A binder for this site on a bacterial AraC-type helix-turn-helix transcriptional regulator had to fit a chemically mixed surface. Valine, leucine, methionine and aromatic side chains lay among polar and charged ones, mostly along helices. The problem was to cover the greasy patches without leaving the polar groups beside them short of hydrogen-bond partners.

Target sequence: MLRGNNGRRLYEIAAGDSQTQRVTRAVNWLNVHYAEPLRIDELARVANLGNSTLHHRFKALTAMSPLQYQKQLRLQEARRLMINEGLDVSSACYRVGYESPSQFSREYSRQFGCPPSADVNRVRQII

Starting binder sequence: MKREEVIAILEEFGVRVKNIKDEKEAERIKKEYKKRLEEILGKDISEKERDYKPWFIDLVSKVALLEGGISEEMEELFELQKGRLIDFLFPQ

Structure prediction before any mutation:
């Protein structure tokens, strides 16, 4: 296809590399790598975006910062590991990338409304 | 069973979202599927669920509107989050 005044934009669309697709790539990268420390420059490189653009576009798309998104993934996966696979609270905490059980418990409680151990005990009693 | 009903609703949503034409339709679809999920899951568990589940429905609908469809990458995201929601709602 010939280049026009918008040749670079048309190429980006045809190659599937719009800014929305670039941000979606970053979201999917986090879905795989959530247990690793979050490095914004690495995430921006994955998306082929500048750091500031990534942050603003990521939040516009997801309503969350990359850090908030990672925390949500970590906490969701920790809950799944504890409830569905039987991991103890400490093991799930470290598995999803937390280094501080007290921080894990606080953030878990903020997300799910109760501490991890209480959540697990409640579900196990019902089942 | 509620589990199978929730799965069916989310799969139907995934098909419908591929054909979103404008913002009004996107909003109607988002409201429809959130309401159907709330009706199945009842009010007693809705507070936890309201905080947990709606975000990826909103995300997928927004991307579908902006891109005129969903990419393979967004489909992968949707399938992953669907599985996580099911595991959250219906723990073993």
């Amino acid at each position: 296809m010939l280049r026009g005044n918008n040749g670079r934009r048309l190429y980006e669309i045809a190659a599937g590399d719009s800014q929305t697709q670039r941000v979606t790539r970053a979201v999917n990268w986090l879905n795989v790598h959530y247990a690793e420390p979050l490095r914004i420059d690495e995430l921006a490189r994955v998306a082929n975006l500048g750091n500031s653009t990534l942050h603003h576009r990521f939040k516009a798309l997801t309503a969350m910062s990359p850090l908030q998104y990672q925390k949500q993934l970590r906490l969701q996966e920790a809950r799944r590991l504890m409830i569905n696979e039987g991991l103890d609270v400490s093991s799930a905490c470290y598995r999803v990338g937390y280094e501080s059980p007290s921080q894990f418990s606080r953030e878990y409680s903020r997300q799910f409304g109760c501490p991890p151990s209480a959540d697990v005990n409640r579900v196990r009693q019902i089942i | 069973m509620k589990r199978e009903e929730v799965i069916a609703i989310l799969e139907e949503f995934g098909v419908r979202v591929k054909n979103i034409k404008d913002e009004k339709e996107a909003e109607r679809i988002k409201k429809e599927y959130k309401k159907r999920l709330e009706e199945i899951l009842g009010k007693d568990i809705s507070e936890k669920e309201r905080d947990y589940k709606p975000w990826f429905i909103d995300l997928v609908s927004k991307v579908a509107l902006l891109e005129g469809g969903i990419s393979e990458e967004m489909e992968e995201l949707f399938e992953l989050q669907k599985g996580r929601l099911i595991d959250f709602l219906f723990p073993q």

The starting binder approached mainly with its fourth and fifth helices. Helix 4 lay against the target's T20 and L61, while helix 5 ran past target residues T24, V27 and N31 and on to R79 and R80. All structures and outcomes described here were computed, and none was tested at the bench. Each mutant was built from, and compared with, the best design up to that point, called the working design.

## Mutant 1: L77F and L80F

With L77F and L80F, both in helix 5, the mutant came out ahead of the starting binder in the prediction. L77 had touched the target's V27, and F77 covered T24 as well. F80 kept the leucine's contact with target N31 and added target L73. The larger rings probably spanned more of this partly nonpolar surface, though their contributions could not be separated here.

The pose also shifted. Binder R84 gained hydrogen bonds to target Q72 and Q76, while binder W55 left Q72 and binder F88 stopped resting against target R79. This mutant became the working design.

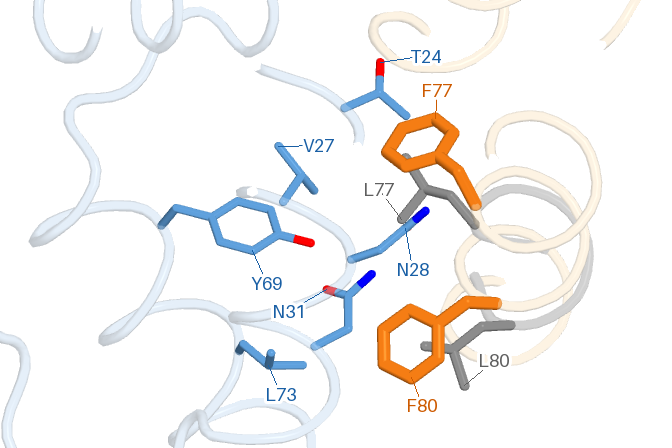
L77F and L80F, with old side chains in gray, new ones in orange and target residues, including T24, V27, N31 and L73, in blue. In every panel, a dashed line is a polar contact in that particular model; the text counts only contacts that most of the models share.

## Mutant 2: F77Y and F88K

Combining F77Y and F88K in helix 5 put the mutant far behind in the prediction, and it could not be placed reliably on the target. F77 had lain against target T24 and V27, where a hydroxyl might be hard to accommodate. F88 had touched target F112 and hydrogen-bonded through its backbone to target R79, so lysine brought positive charge to an arginine-rich area. Either replacement could have been responsible, and neither was kept.

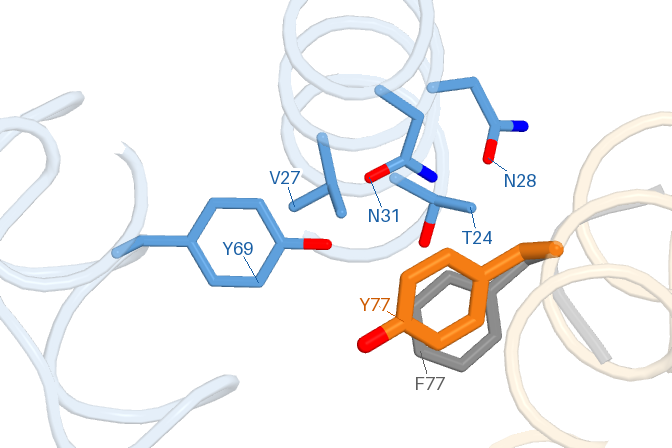
F77Y laid onto the earlier design's pose, near target T24, V27 and N28.

## Mutant 3: L59M and I70G

The pair L59M and I70G came out ahead in the prediction. In helix 4, L59 had rested against the target's L61, whereas the longer, more flexible methionine reached target T62. Position 70, in the loop before helix 5, made no lasting target contact as either residue. Glycine may have eased the turn between the helices, but the gain could not be assigned to one replacement. Both entered the working design.

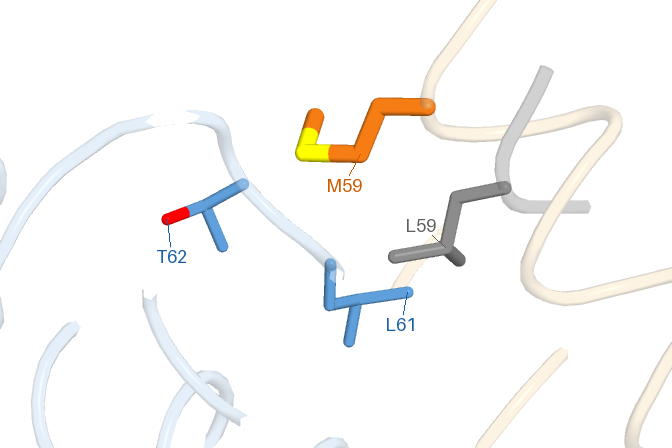
L59M beside target L61 and T62.

## Mutant 4: K62R and L65F

K62R and L65F, both in helix 4, left the mutant about level in the prediction. K62 had touched target L61 and hydrogen-bonded to the backbone of target A60. Arginine kept the contact and moved the hydrogen bond to the L61 backbone. L65 had had no steady partner, while F65 made a hydrogen bond through its own backbone to target R9. Binder E67 meanwhile lost its bond to the backbone of target Q21. These exchanges may have cancelled out, and the working design stayed as it was.

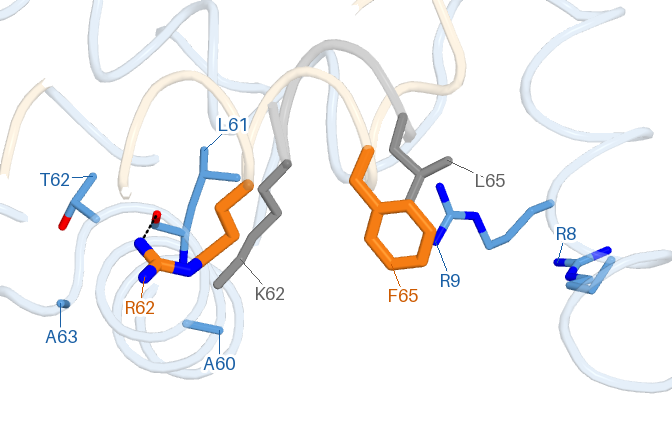
K62R and L65F with target R9, A60 and L61.

## Mutant 5: M74F

A single replacement in helix 5, M74F, came out far ahead in the prediction. Direct contacts hardly explained this: M74 had no steady target contact in the working design, and the ring only grazed target T24.

More changed nearby. Binder L66 moved from target T20 to L61, and binder E67 settled against target V23 and hydrogen-bonded to its backbone, while binder E73 lost contacts with target Q21 and T24. The phenylalanine may have acted within the binder, adjusting how helices 4 and 5 sat together. It was carried forward.

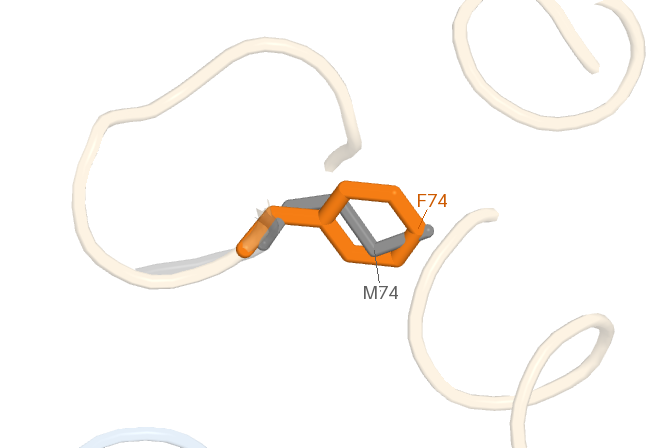
M74F, with no target residue close enough to be drawn.

## Mutant 6: M59E and E67T

The helix 4 replacements M59E and E67T fell far behind in the prediction, with no dependable placement of the binder. M59 had touched target T62, and glutamate put a charge beside a largely nonpolar patch. E67 had lain against target Q21, V23 and L61, hydrogen-bonding to the backbone of V23 and T24 and to the T24 side chain.

A carboxylate suits the exposed backbone NH groups at the start of a helix, and the shorter, neutral threonine probably could not take over that role. Either change might account for the result, and both were discarded.

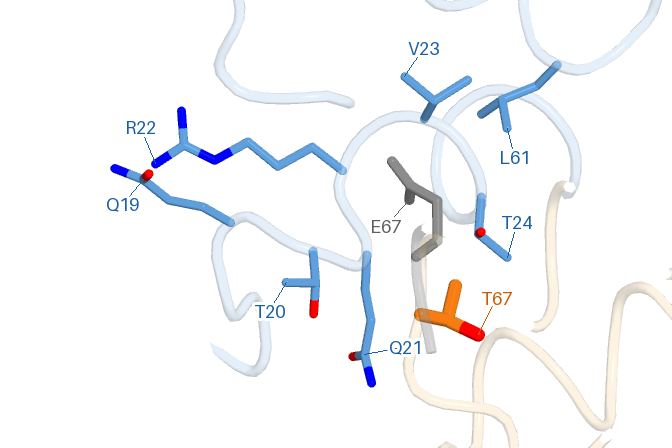
E67T laid onto the earlier design's pose, near target Q21, V23, T24 and L61.

## Mutant 7: L66K

L66K, in helix 4, came out behind in the prediction. Leucine had made a nonpolar contact with target L61, whereas lysine lay against target T20. The neighboring binder E67 lost its contact with target V23 and its hydrogen bonds to the V23 and T24 backbone. The leucine pairing probably helped hold that glutamate in place, and L66 was retained.

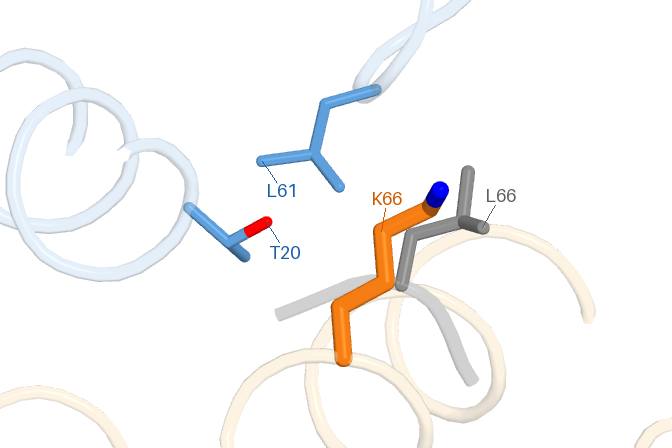
L66K with target T20 and L61.

## Mutant 8: G68Y

The loop replacement G68Y also ended up behind in the prediction. Neither glycine nor tyrosine held a steady target contact, but binder L66 slid from target L61 to T20, binder E67 let go of target V23, and binder E73 picked up target T24. Glycine allows backbone angles that other residues resist, so tyrosine may have distorted the turn just after E67. The working design kept G68.

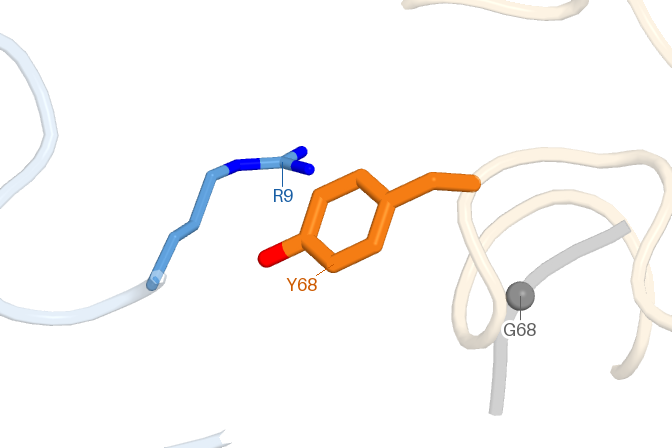
G68Y near target R9.

## Mutant 9: F77I

With F77I in helix 5, the prediction put the mutant behind. Isoleucine still touched target T24 and V27, and it lay against target N28 in place of the backbone hydrogen bond F77 had made there. New contacts appeared elsewhere, including a hydrogen bond from binder E76 to N28. However, binder E67 lost its hold on target V23 and the T24 backbone. The smaller, branched side chain may have seated the binder differently, at that glutamate's expense. F77 stayed.

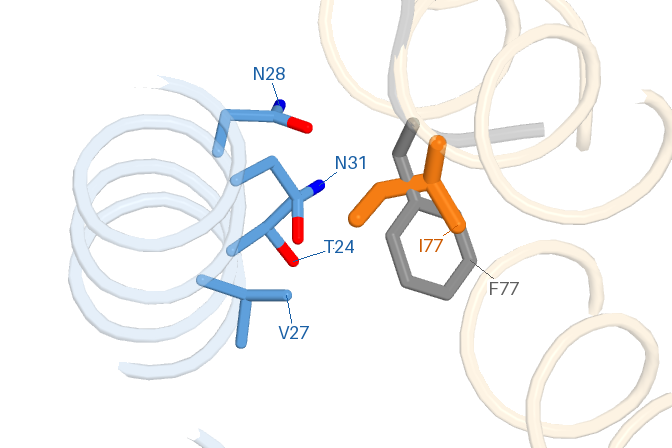
F77I against target T24, V27 and N28.

## Mutant 10: Y52K

Y52K, in the loop after helix 3, made no real difference in the prediction. Tyrosine had touched target Q76, while lysine reached target Q111, and binder E67 added a contact with target R22. Trading one glutamine partner for another suggested that this position did not strictly need a ring. The replacement was not adopted.

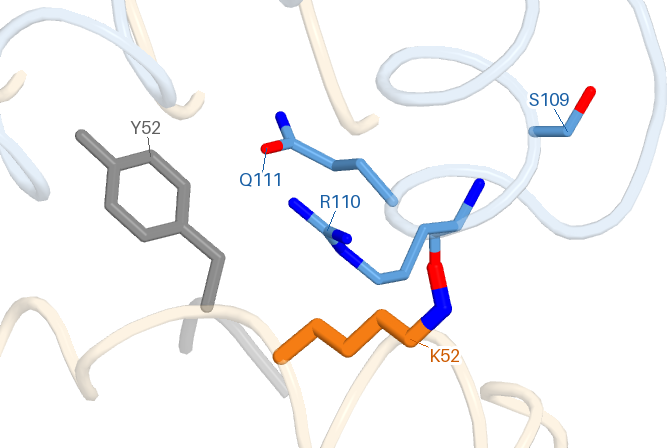
Y52K, with the old binder laid onto the new pose, near target S109, R110 and Q111.

## Mutant 11: F80L

Restoring the original leucine in helix 5 with F80L left the mutant far behind in the prediction, without a trustworthy pose. F80 had bridged target N31 and L73, whereas leucine in the starting binder had reached only N31. This isolated one replacement from the first mutant and suggested that, in the working design, the ring's extra reach mattered greatly. F80 was kept.

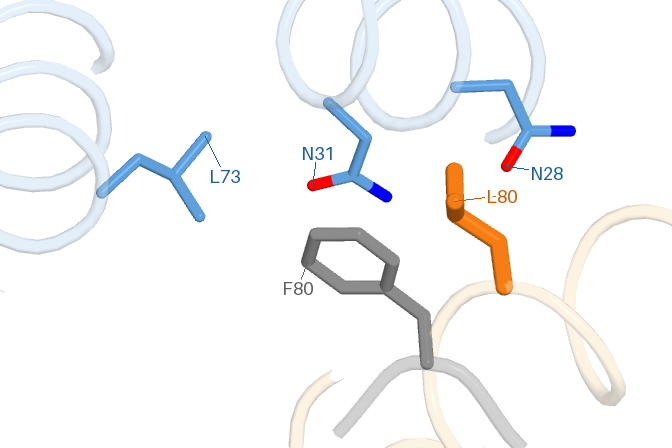
F80L with target N28, N31 and L73.

## Mutant 12: F74P

F74P came out far behind in the prediction. The faint contact between F74 and target T24 vanished, and the binder took a different pose. So small a contact seemed unlikely to explain the loss. Proline lacks the ring's bulk and restricts the backbone, and either effect could have disturbed this early part of helix 5. The working design was unchanged.

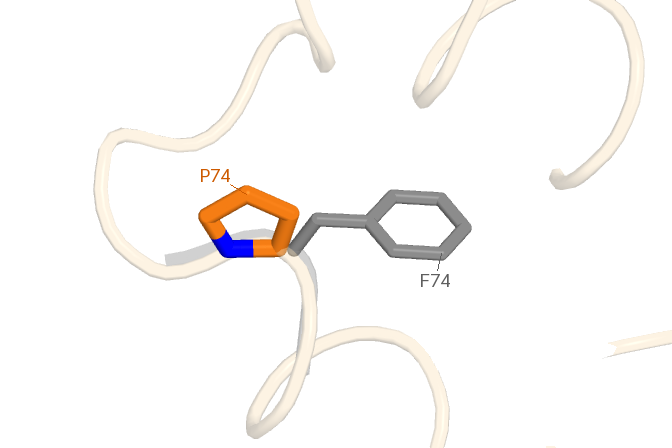
F74P, with the old binder laid onto the new pose and no target residue close enough to be drawn.

## Mutant 13: Y52S and F77M

Together, Y52S and F77M finished behind in the prediction. Serine gave up the loop's contact with target Q76. Methionine in helix 5 kept the contact with target T24 and the backbone hydrogen bond to N28, but no longer covered V27. Binder L66 again moved from target L61 to T20, and binder E67 lost target V23. Poorer nonpolar coverage was a plausible cause, though the serine could also have contributed. Neither replacement was carried forward.

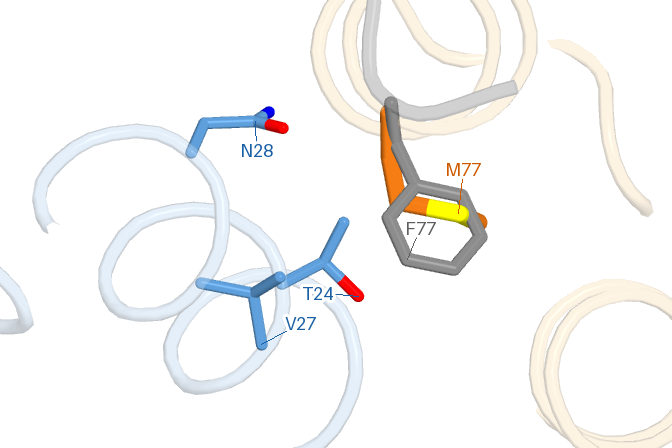
F77M beside target T24, V27 and N28.

## Mutant 14: E76S

Shortening a helix 5 side chain with E76S dropped the mutant far behind in the prediction. Glutamate had rested against target N28, which serine only brushed. Binder F88 regained a backbone hydrogen bond to target R79, but binder Y52 left target Q76, L66 left target L61, and E67 lost its bond to the target's V23 backbone. Serine's short reach and weaker preference for helices may both have loosened the arrangement. E76 remained.

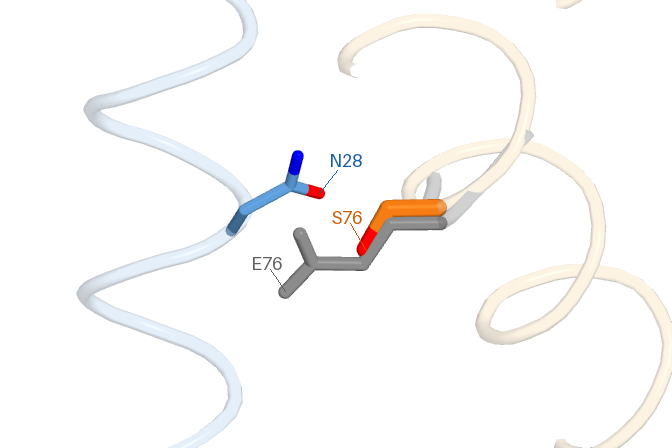
E76S next to target N28.

## Mutant 15: M59F

M59F, in helix 4, came out ahead in the prediction. Methionine had touched only target T62, while phenylalanine also reached target V27, L61 and Y69. The broad ring appeared to fill a mostly nonpolar hollow among these residues. That evidently outweighed the loss of binder W55's contact with Y69 and binder K62's hydrogen bond to the target's A60 backbone. The mutant became the working design.

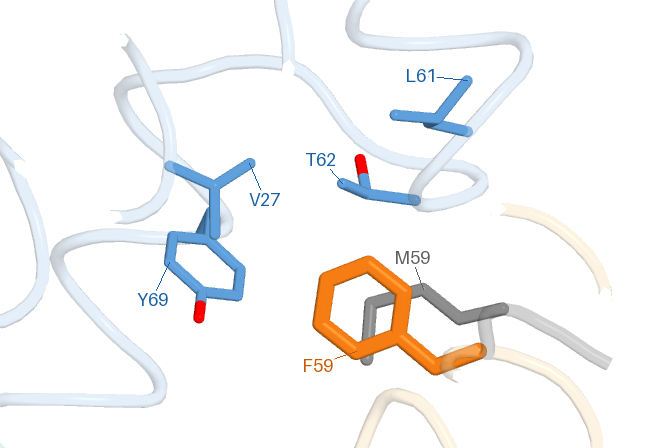
M59F among target V27, L61, T62 and Y69.

## Mutant 16: F74I

The prediction placed F74I far behind. F74 had only skimmed target Q21 and T24, and isoleucine still grazed T24, but the pose shifted and binder F59 lost target V27, T62 and Y69. Since methionine, proline and isoleucine all fared much worse than phenylalanine here, the ring's shape probably supported the binder's geometry in a way that nonpolar character alone could not. F74 was retained.

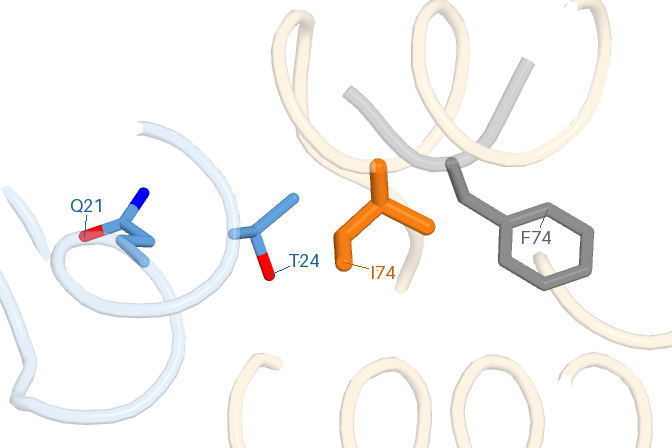
F74I near target Q21 and T24.

## The resulting design and the target's preferences

The best design overall was mutant 15, which differed from the start by L59F, I70G, M74F, L77F and L80F. It came out far ahead of the starting binder in the prediction, with a confidently modelled interface.

Final binder sequence: MKREEVIAILEEFGVRVKNIKDEKEAERIKKEYKKRLEEILGKDISEKERDYKPWFIDFVSKVALLEGGGSEEFEEFFEFQKGRLIDFLFPQ

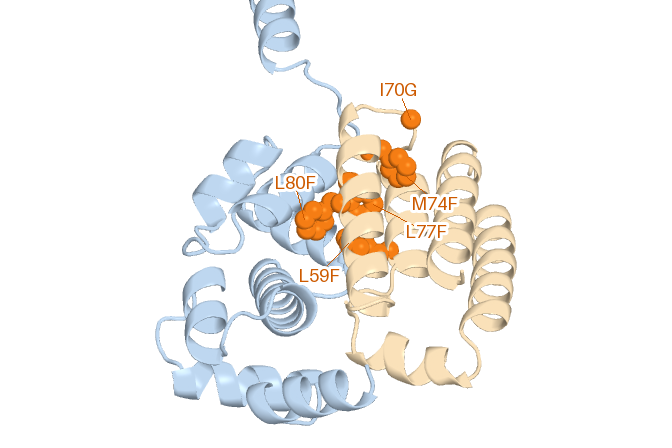
The whole final complex, with the target in pale blue, the binder in pale orange and side chains that differ from the start as orange spheres.

The predictions favored phenylalanine at the binder positions that covered the target's nonpolar patches: F59 among V27, L61, T62 and Y69, F77 over T24 and V27, and F80 across N31 and L73. They also strongly favored binder F74, probably for structural support, since it scarcely met the target.

On the polar side, they favored the long side chain of binder E76 against target N28, and arrangements that kept binder E67 hydrogen-bonded to the target backbone around V23 and T24. E67 was never replaced alone, but its contacts eroded in many mutants that fell behind. Next to it, they preferred binder L66 against target L61 and glycine at binder position 68. Binder positions 52, 62 and 65 appeared more tolerant.

The changes to avoid, by these predictions, were smaller or non-aromatic side chains at the phenylalanine positions, lysine at 66, a bulky ring at 68 and serine at 76.